Target, the XisI protein from Spirosoma: MDTVSHYRQLIRHQLTEYASYSVGQPVRDDVVFDSDRDRYMLVSMGWDGLKHIVQPIIRIDIIDEKVWVQEDNTDRSVTDALVAAGIPKQAIVLGFHPEHLRQHTGYAVS

Starting design, a 64-residue minibinder: MSKREEIIDLLELLITEGERFERKVKNAERTNGSSDTPESFENIYKQFQSKKDEILDSIEKVLQ

The site on the target combines a histidine-rich patch (His97, His100 and His104, with Phe96 and Leu101), a polar stretch from Glu71 to Ser77, and strand residues including Gln55. The binder meets it with two helices. All structures and outcomes here are computed predictions, assessed at the interface, rather than measurements. Each trial makes swaps in the binder and is compared with the template, the best design so far.

## Trial 1

What do Arg20Asn and Asn27His do to the starting design?

Prediction: Affinity is lower. On the first helix, Arg20 hydrogen-bonds to the backbone of target Asp72 and rests against Phe96, while Asn27 bonds to the backbone of target Asn73. Asparagine may lack the reach needed at 20, but the variant has no reliable placement to confirm this.

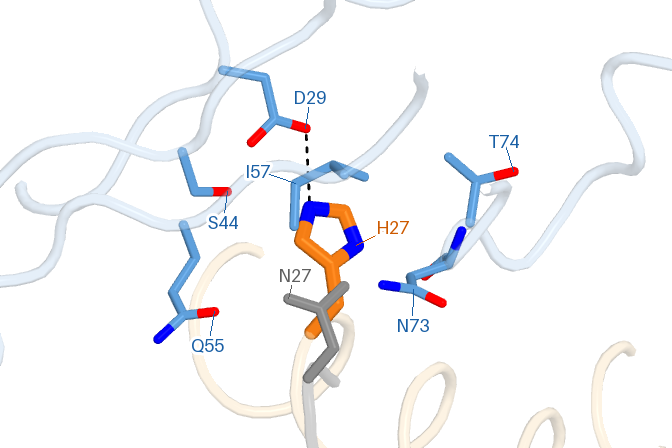
Asn27His near target Gln55 and Asn73, with the old side chain gray, the new one orange and target residues blue. Only one of the repeated predictions is pictured each time, with dashes for its possible hydrogen bonds; the discussion ignores those that don't recur across predictions.

## Trial 2

How do Met1Leu, Glu12Arg and Gln47Arg affect binding?

Prediction: They are predicted to impair it severely, leaving the pose uncertain. Met1 only grazes the target, but Glu12 hydrogen-bonds to target His100, and Gln47, on the second helix, to the backbone of target Asp75. Arginine cannot accept hydrogen bonds as those side chains can, which may matter.

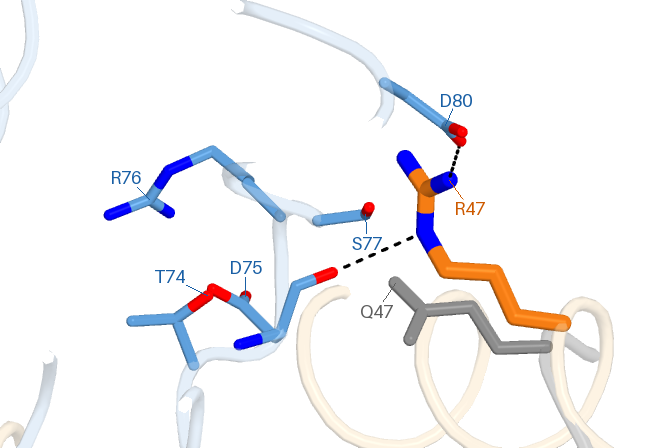
Gln47Arg with target Asp75, Arg76 and Ser77.

## Trial 3

What follows from Glu12Lys, Thr16Phe and Lys24Arg?

Prediction: The set is predicted to be deleterious, and no dependable complex emerges. Glu12 again turns positive, probably forfeiting its bond to target His100. Thr16 lies against target His97 and Lys24 against target Asn73, where larger groups may not fit.

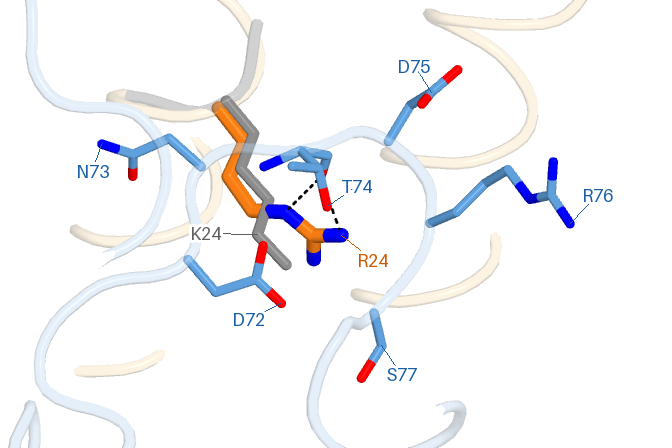
Lys24Arg with target Asp72, Asn73 and Thr74.

## Trial 4

How does the binder fare with Glu6Asn, Lys24Thr and Asn27Ser?

Prediction: Predicted affinity is lower. Glu6 merely brushes target His104, whereas Lys24 and Asn27 both touch target Asn73. Shortening both could leave that loop poorly covered, though the new arrangement is unresolved.

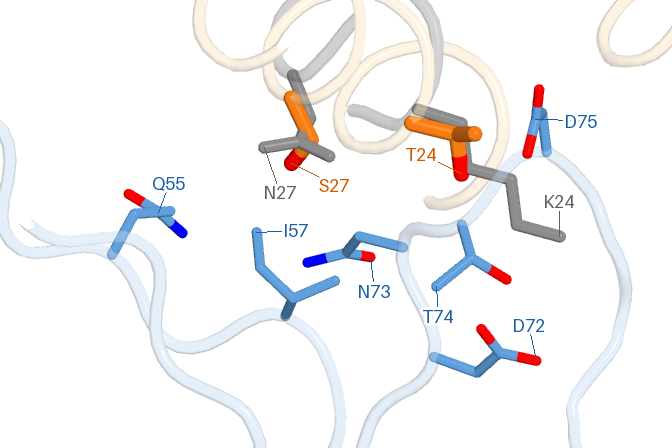
Lys24Thr and Asn27Ser around target Asn73.

## Trial 5

What is the effect of Glu17Thr, Ser40His and Gln47Tyr?

Prediction: The combination is predicted to be neutral, so the template stays. Thr17 loses glutamate's hydrogen bond to target His97, His40 preserves serine's bond to target Asp75, and Tyr47 trades the Asp75 backbone bond for contact with target Ser77. Binder Leu13 leaves target Leu101, while binder Arg20 and Lys24 gain polar contacts along target Glu71 to Asn73. Gains and losses appear to cancel.

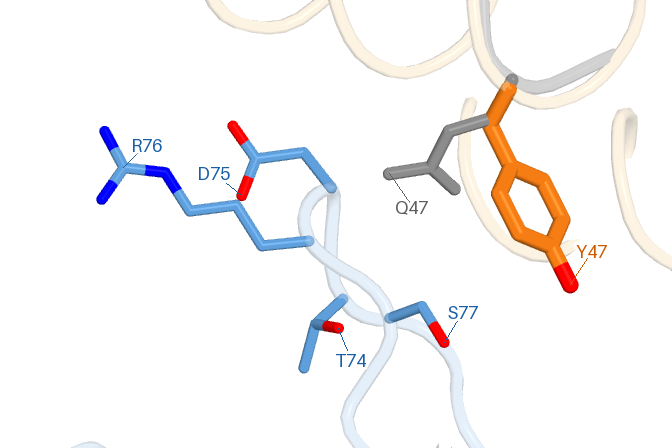
Gln47Tyr with target Asp75 and Ser77.

## Trial 6

What happens with Glu6Arg, Glu12Met and Arg20Lys?

Prediction: Binding is predicted to be greatly impaired, with no trustworthy pose. Methionine is a poor substitute for Glu12 in hydrogen-bonding to target His100. Lysine keeps Arg20's charge but lacks its flat tip, perhaps altering the fit against target Asp72 and Phe96.

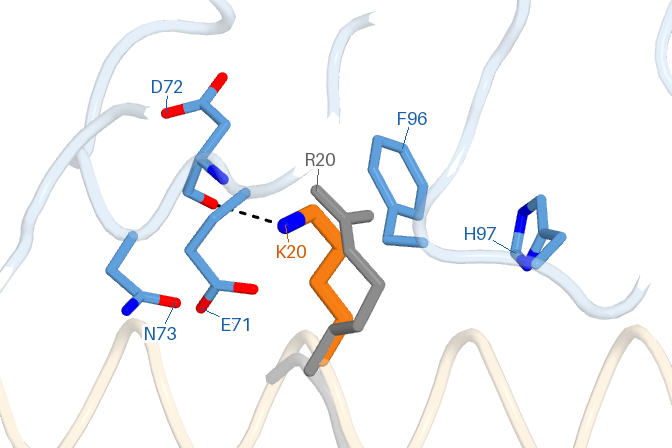
Arg20Lys with target Asp72 and Phe96.

## Trial 7

How do Asp36Lys and Ser58Gln change the outcome?

Prediction: The pair is predicted to be beneficial and enters the template. Neither original residue, both on the second helix, touches the target consistently. The longer Gln58 reaches the backbone of target His104 with a hydrogen bond. Lys36 only skims target Asp75, although its charge may suit that acidic neighbor.

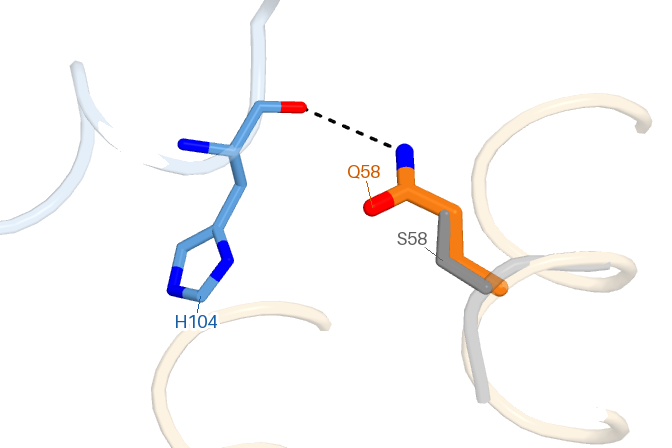
Ser58Gln with target His104.

## Trial 8

What do Leu10Val and Ser34Phe do to this template?

Prediction: Predicted affinity is much lower, and the binder's placement becomes doubtful. Leu10 leans on target His104, which the shorter valine may not reach. Ser34, in the connecting loop, scarcely meets target Gln25, and a large ring there could crowd the target or distort the turn.

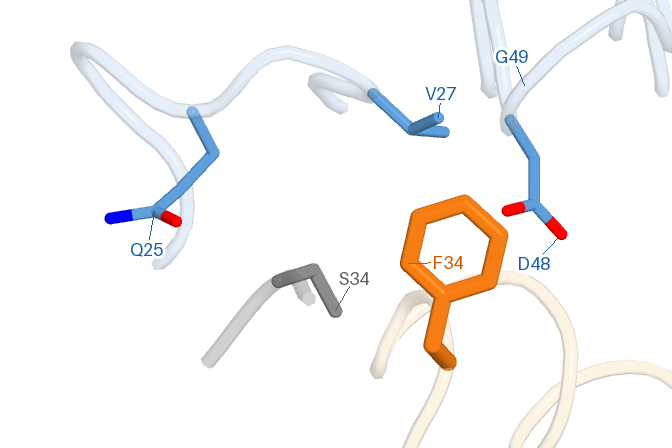
Ser34Phe near target Gln25 and Val27, with the variant overlaid on the earlier design's pose.

## Trial 9

What results from Asp9Phe, Thr31Ile and Asn43His?

Prediction: These swaps are predicted to be strongly deleterious. Asp9 touches target Leu101 and hydrogen-bonds to His104, a bond phenylalanine cannot supply. Thr31 lightly contacts target Val27, and Asn43 adjoins target Asp75. Without a credible pose, the cause remains open.

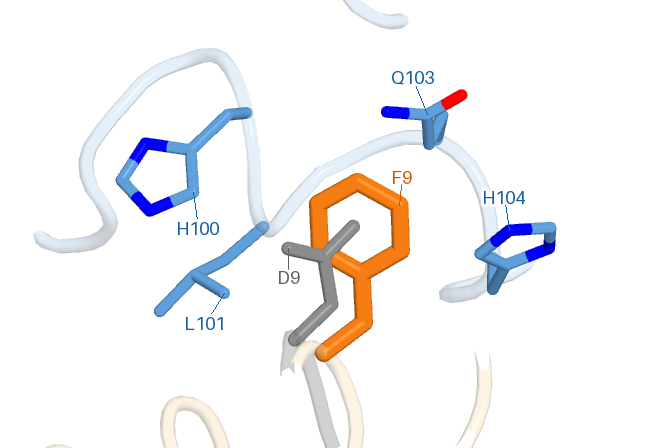
Asp9Phe with target Leu101 and His104.

## Trial 10

How do Leu13Phe, Arg20Phe and Lys24Leu affect the design?

Prediction: Affinity is far lower, and the complex is poorly defined. Leu13 nestles against target His97 and Thr105, where a ring may be too large. The other swaps put nonpolar groups beside target Asp72 and Asn73, probably a poor match for that polar surface.

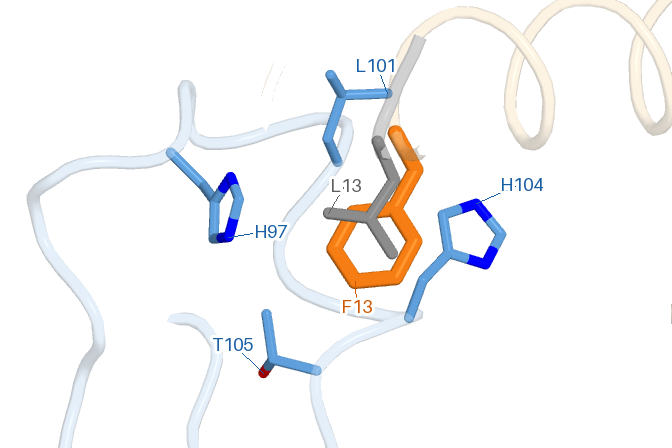
Leu13Phe with target His97, His104 and Thr105.

## Trial 11

What comes of Arg20Glu, Lys24Met and Asn43Gln?

Prediction: The trio is predicted to impair binding sharply and yields no convincing pose. Arg20 and Lys24 lie near target Glu71 and Asp72, so adding an acid while removing both positive charges plausibly causes repulsion. Lengthening Asn43 may also disturb its contact with target Asp75.

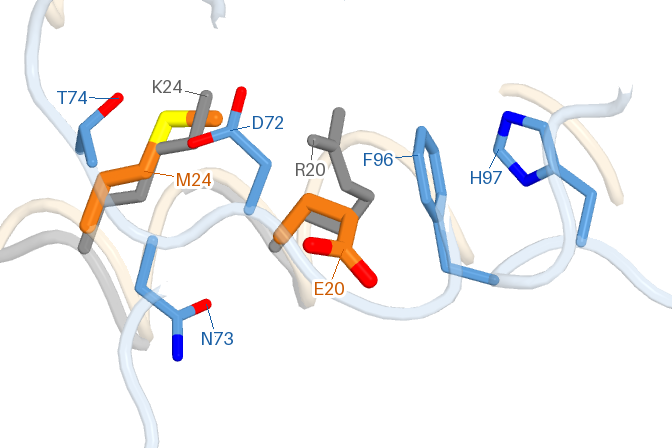
Arg20Glu and Lys24Met with target Asp72, Asn73 and Phe96.

## Trial 12

What do Thr16Ser and Arg20Gln bring?

Prediction: Predicted affinity is much higher, and both are carried forward. Ser16 hydrogen-bonds to target His97, which threonine only touched. Gln20 keeps the contact with target Phe96 but gives up the Asp72 backbone bond. Binder Lys24 takes over that bond and forms a salt bridge with Asp72, while binder Leu13 gains contact with target His104. The smaller side chains may let the helix settle better, though neither is tested alone.

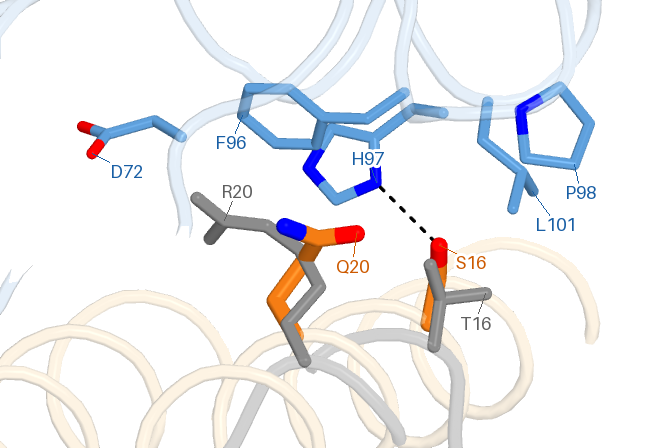
Thr16Ser and Arg20Gln with target Phe96 and His97.

## Trial 13

How does the template respond to Glu17Lys, Lys24Gln and Gln58Phe?

Prediction: The swaps are predicted to be highly deleterious, with the binding mode unclear. Gln24 cannot keep lysine's salt bridge to target Asp72, and Phe58 cannot keep glutamine's hydrogen bond to the backbone of target His104. Lys17 reverses the charge beside target His97.

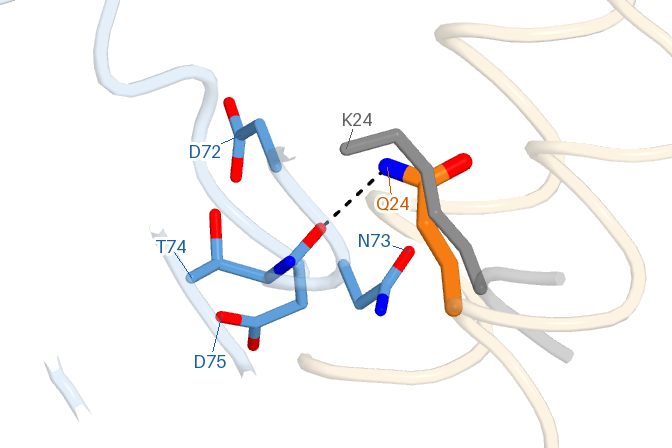
Lys24Gln with target Asp72, Asn73 and Thr74.

## Trial 14

What is the result of Glu17Lys, Gln20Trp and Ser34Gly?

Prediction: Binding is predicted to be heavily impaired, and no pose is dependable. Since threonine at 17 is tolerated in trial 5, lysine's charge or length may matter more than losing the bond to target His97. Alternatively, tryptophan may crowd target Phe96, or glycine may loosen the binder's loop.

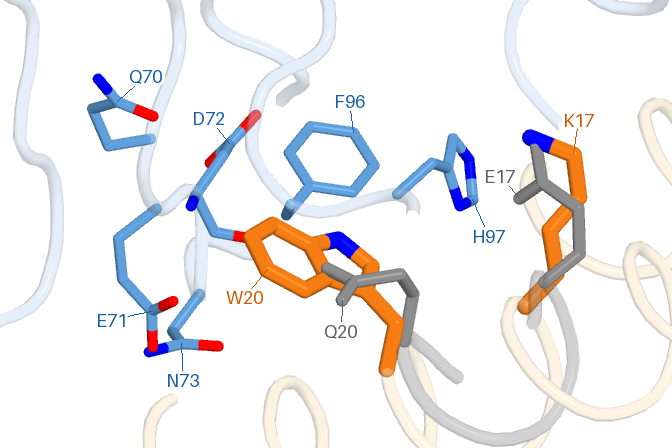
Gln20Trp and Glu17Lys with target Phe96 and His97.

## Trial 15

What happens with Asp9Glu, Asn27Val and Ser40Ala?

Prediction: They are predicted to improve binding and join the template. The longer Glu9 retains aspartate's contacts and adds a hydrogen bond to target Gln103. Val27 drops the backbone bond to target Asn73 but lies against both Asn73 and Gln55, and binder Thr31 now meets Gln55 too. Ala40 still touches target Asp75, while the hydrogen bond passes to binder Asn43. The broader contact apparently outweighs binder Lys24 losing its bonds to target Asp72.

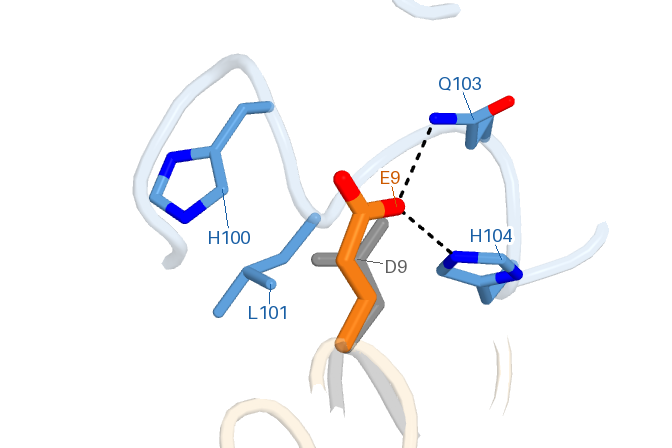
Asp9Glu with target Gln103 and His104.

## Trial 16

How do Arg30Lys, Thr37Leu and Phe41Met affect binding?

Prediction: Predicted affinity is higher, and all three are kept. Lys30 preserves the hydrogen bond that Arg30 makes to target Gln55 in the template, and also lies closely against that residue. Positions 37 and 41 have no lasting target contact before or after, so contacts cannot explain any part they play.

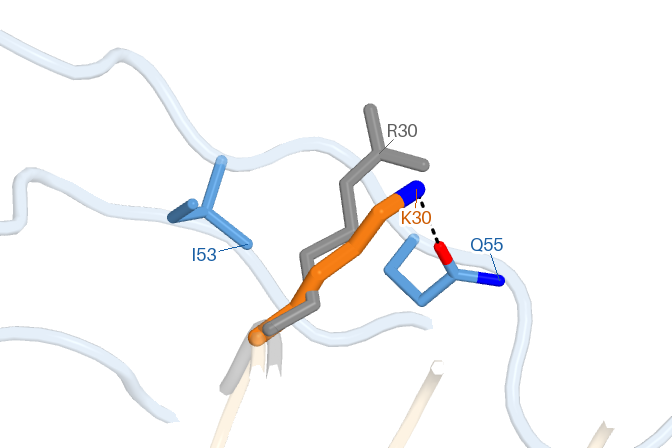
Arg30Lys with target Ile53 and Gln55.

## What the target wants

The best design, with much higher predicted affinity than the start, combines the swaps of trials 7, 12, 15 and 16: MSKREEIIELLELLISEGEQFERKVKVAEKTNGSSKLPEAMENIYKQFQSKKDEILDQIEKVLQ

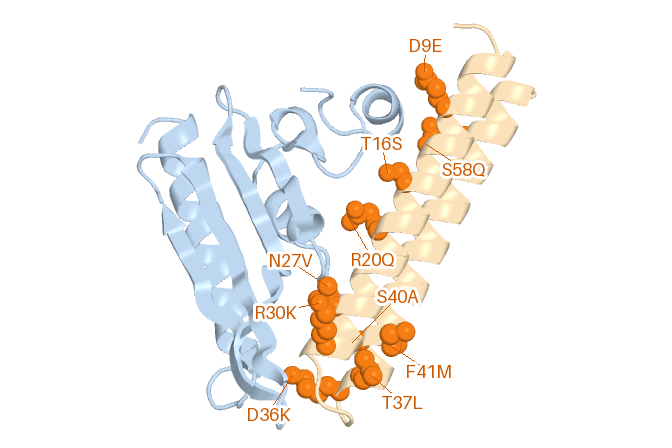
The final complex, with the target pale blue, the binder pale orange and side chains that differ from the start as orange spheres.

Because swaps come in groups, preferences at single positions are inferences. Against the target's histidine patch, the predictions favor acidic hydrogen-bonding partners at binder positions 9 and 12, leucines at 10 and 13, a small serine at 16, and a glutamine at 58 long enough to reach the His104 backbone. Binder Glu17 also bonds here but seems less essential.

Along the target's polar stretch, they favor binder Gln20 beside Phe96, Arg23 in a salt bridge with Glu71, and Lys24 against Asn73. Binder Ala40, Asn43, Ile44 and Gln47 surround target Asp75, while binder Val27, Lys30 and Thr31 cover target Gln55.

The predictions argue against aromatic rings at binder positions 9, 13, 16 and 20, positive charge at 12 or 17, and an acid at 20. Every variant that replaces binder Glu12 or Lys24 has lower predicted affinity, so both are best left in place.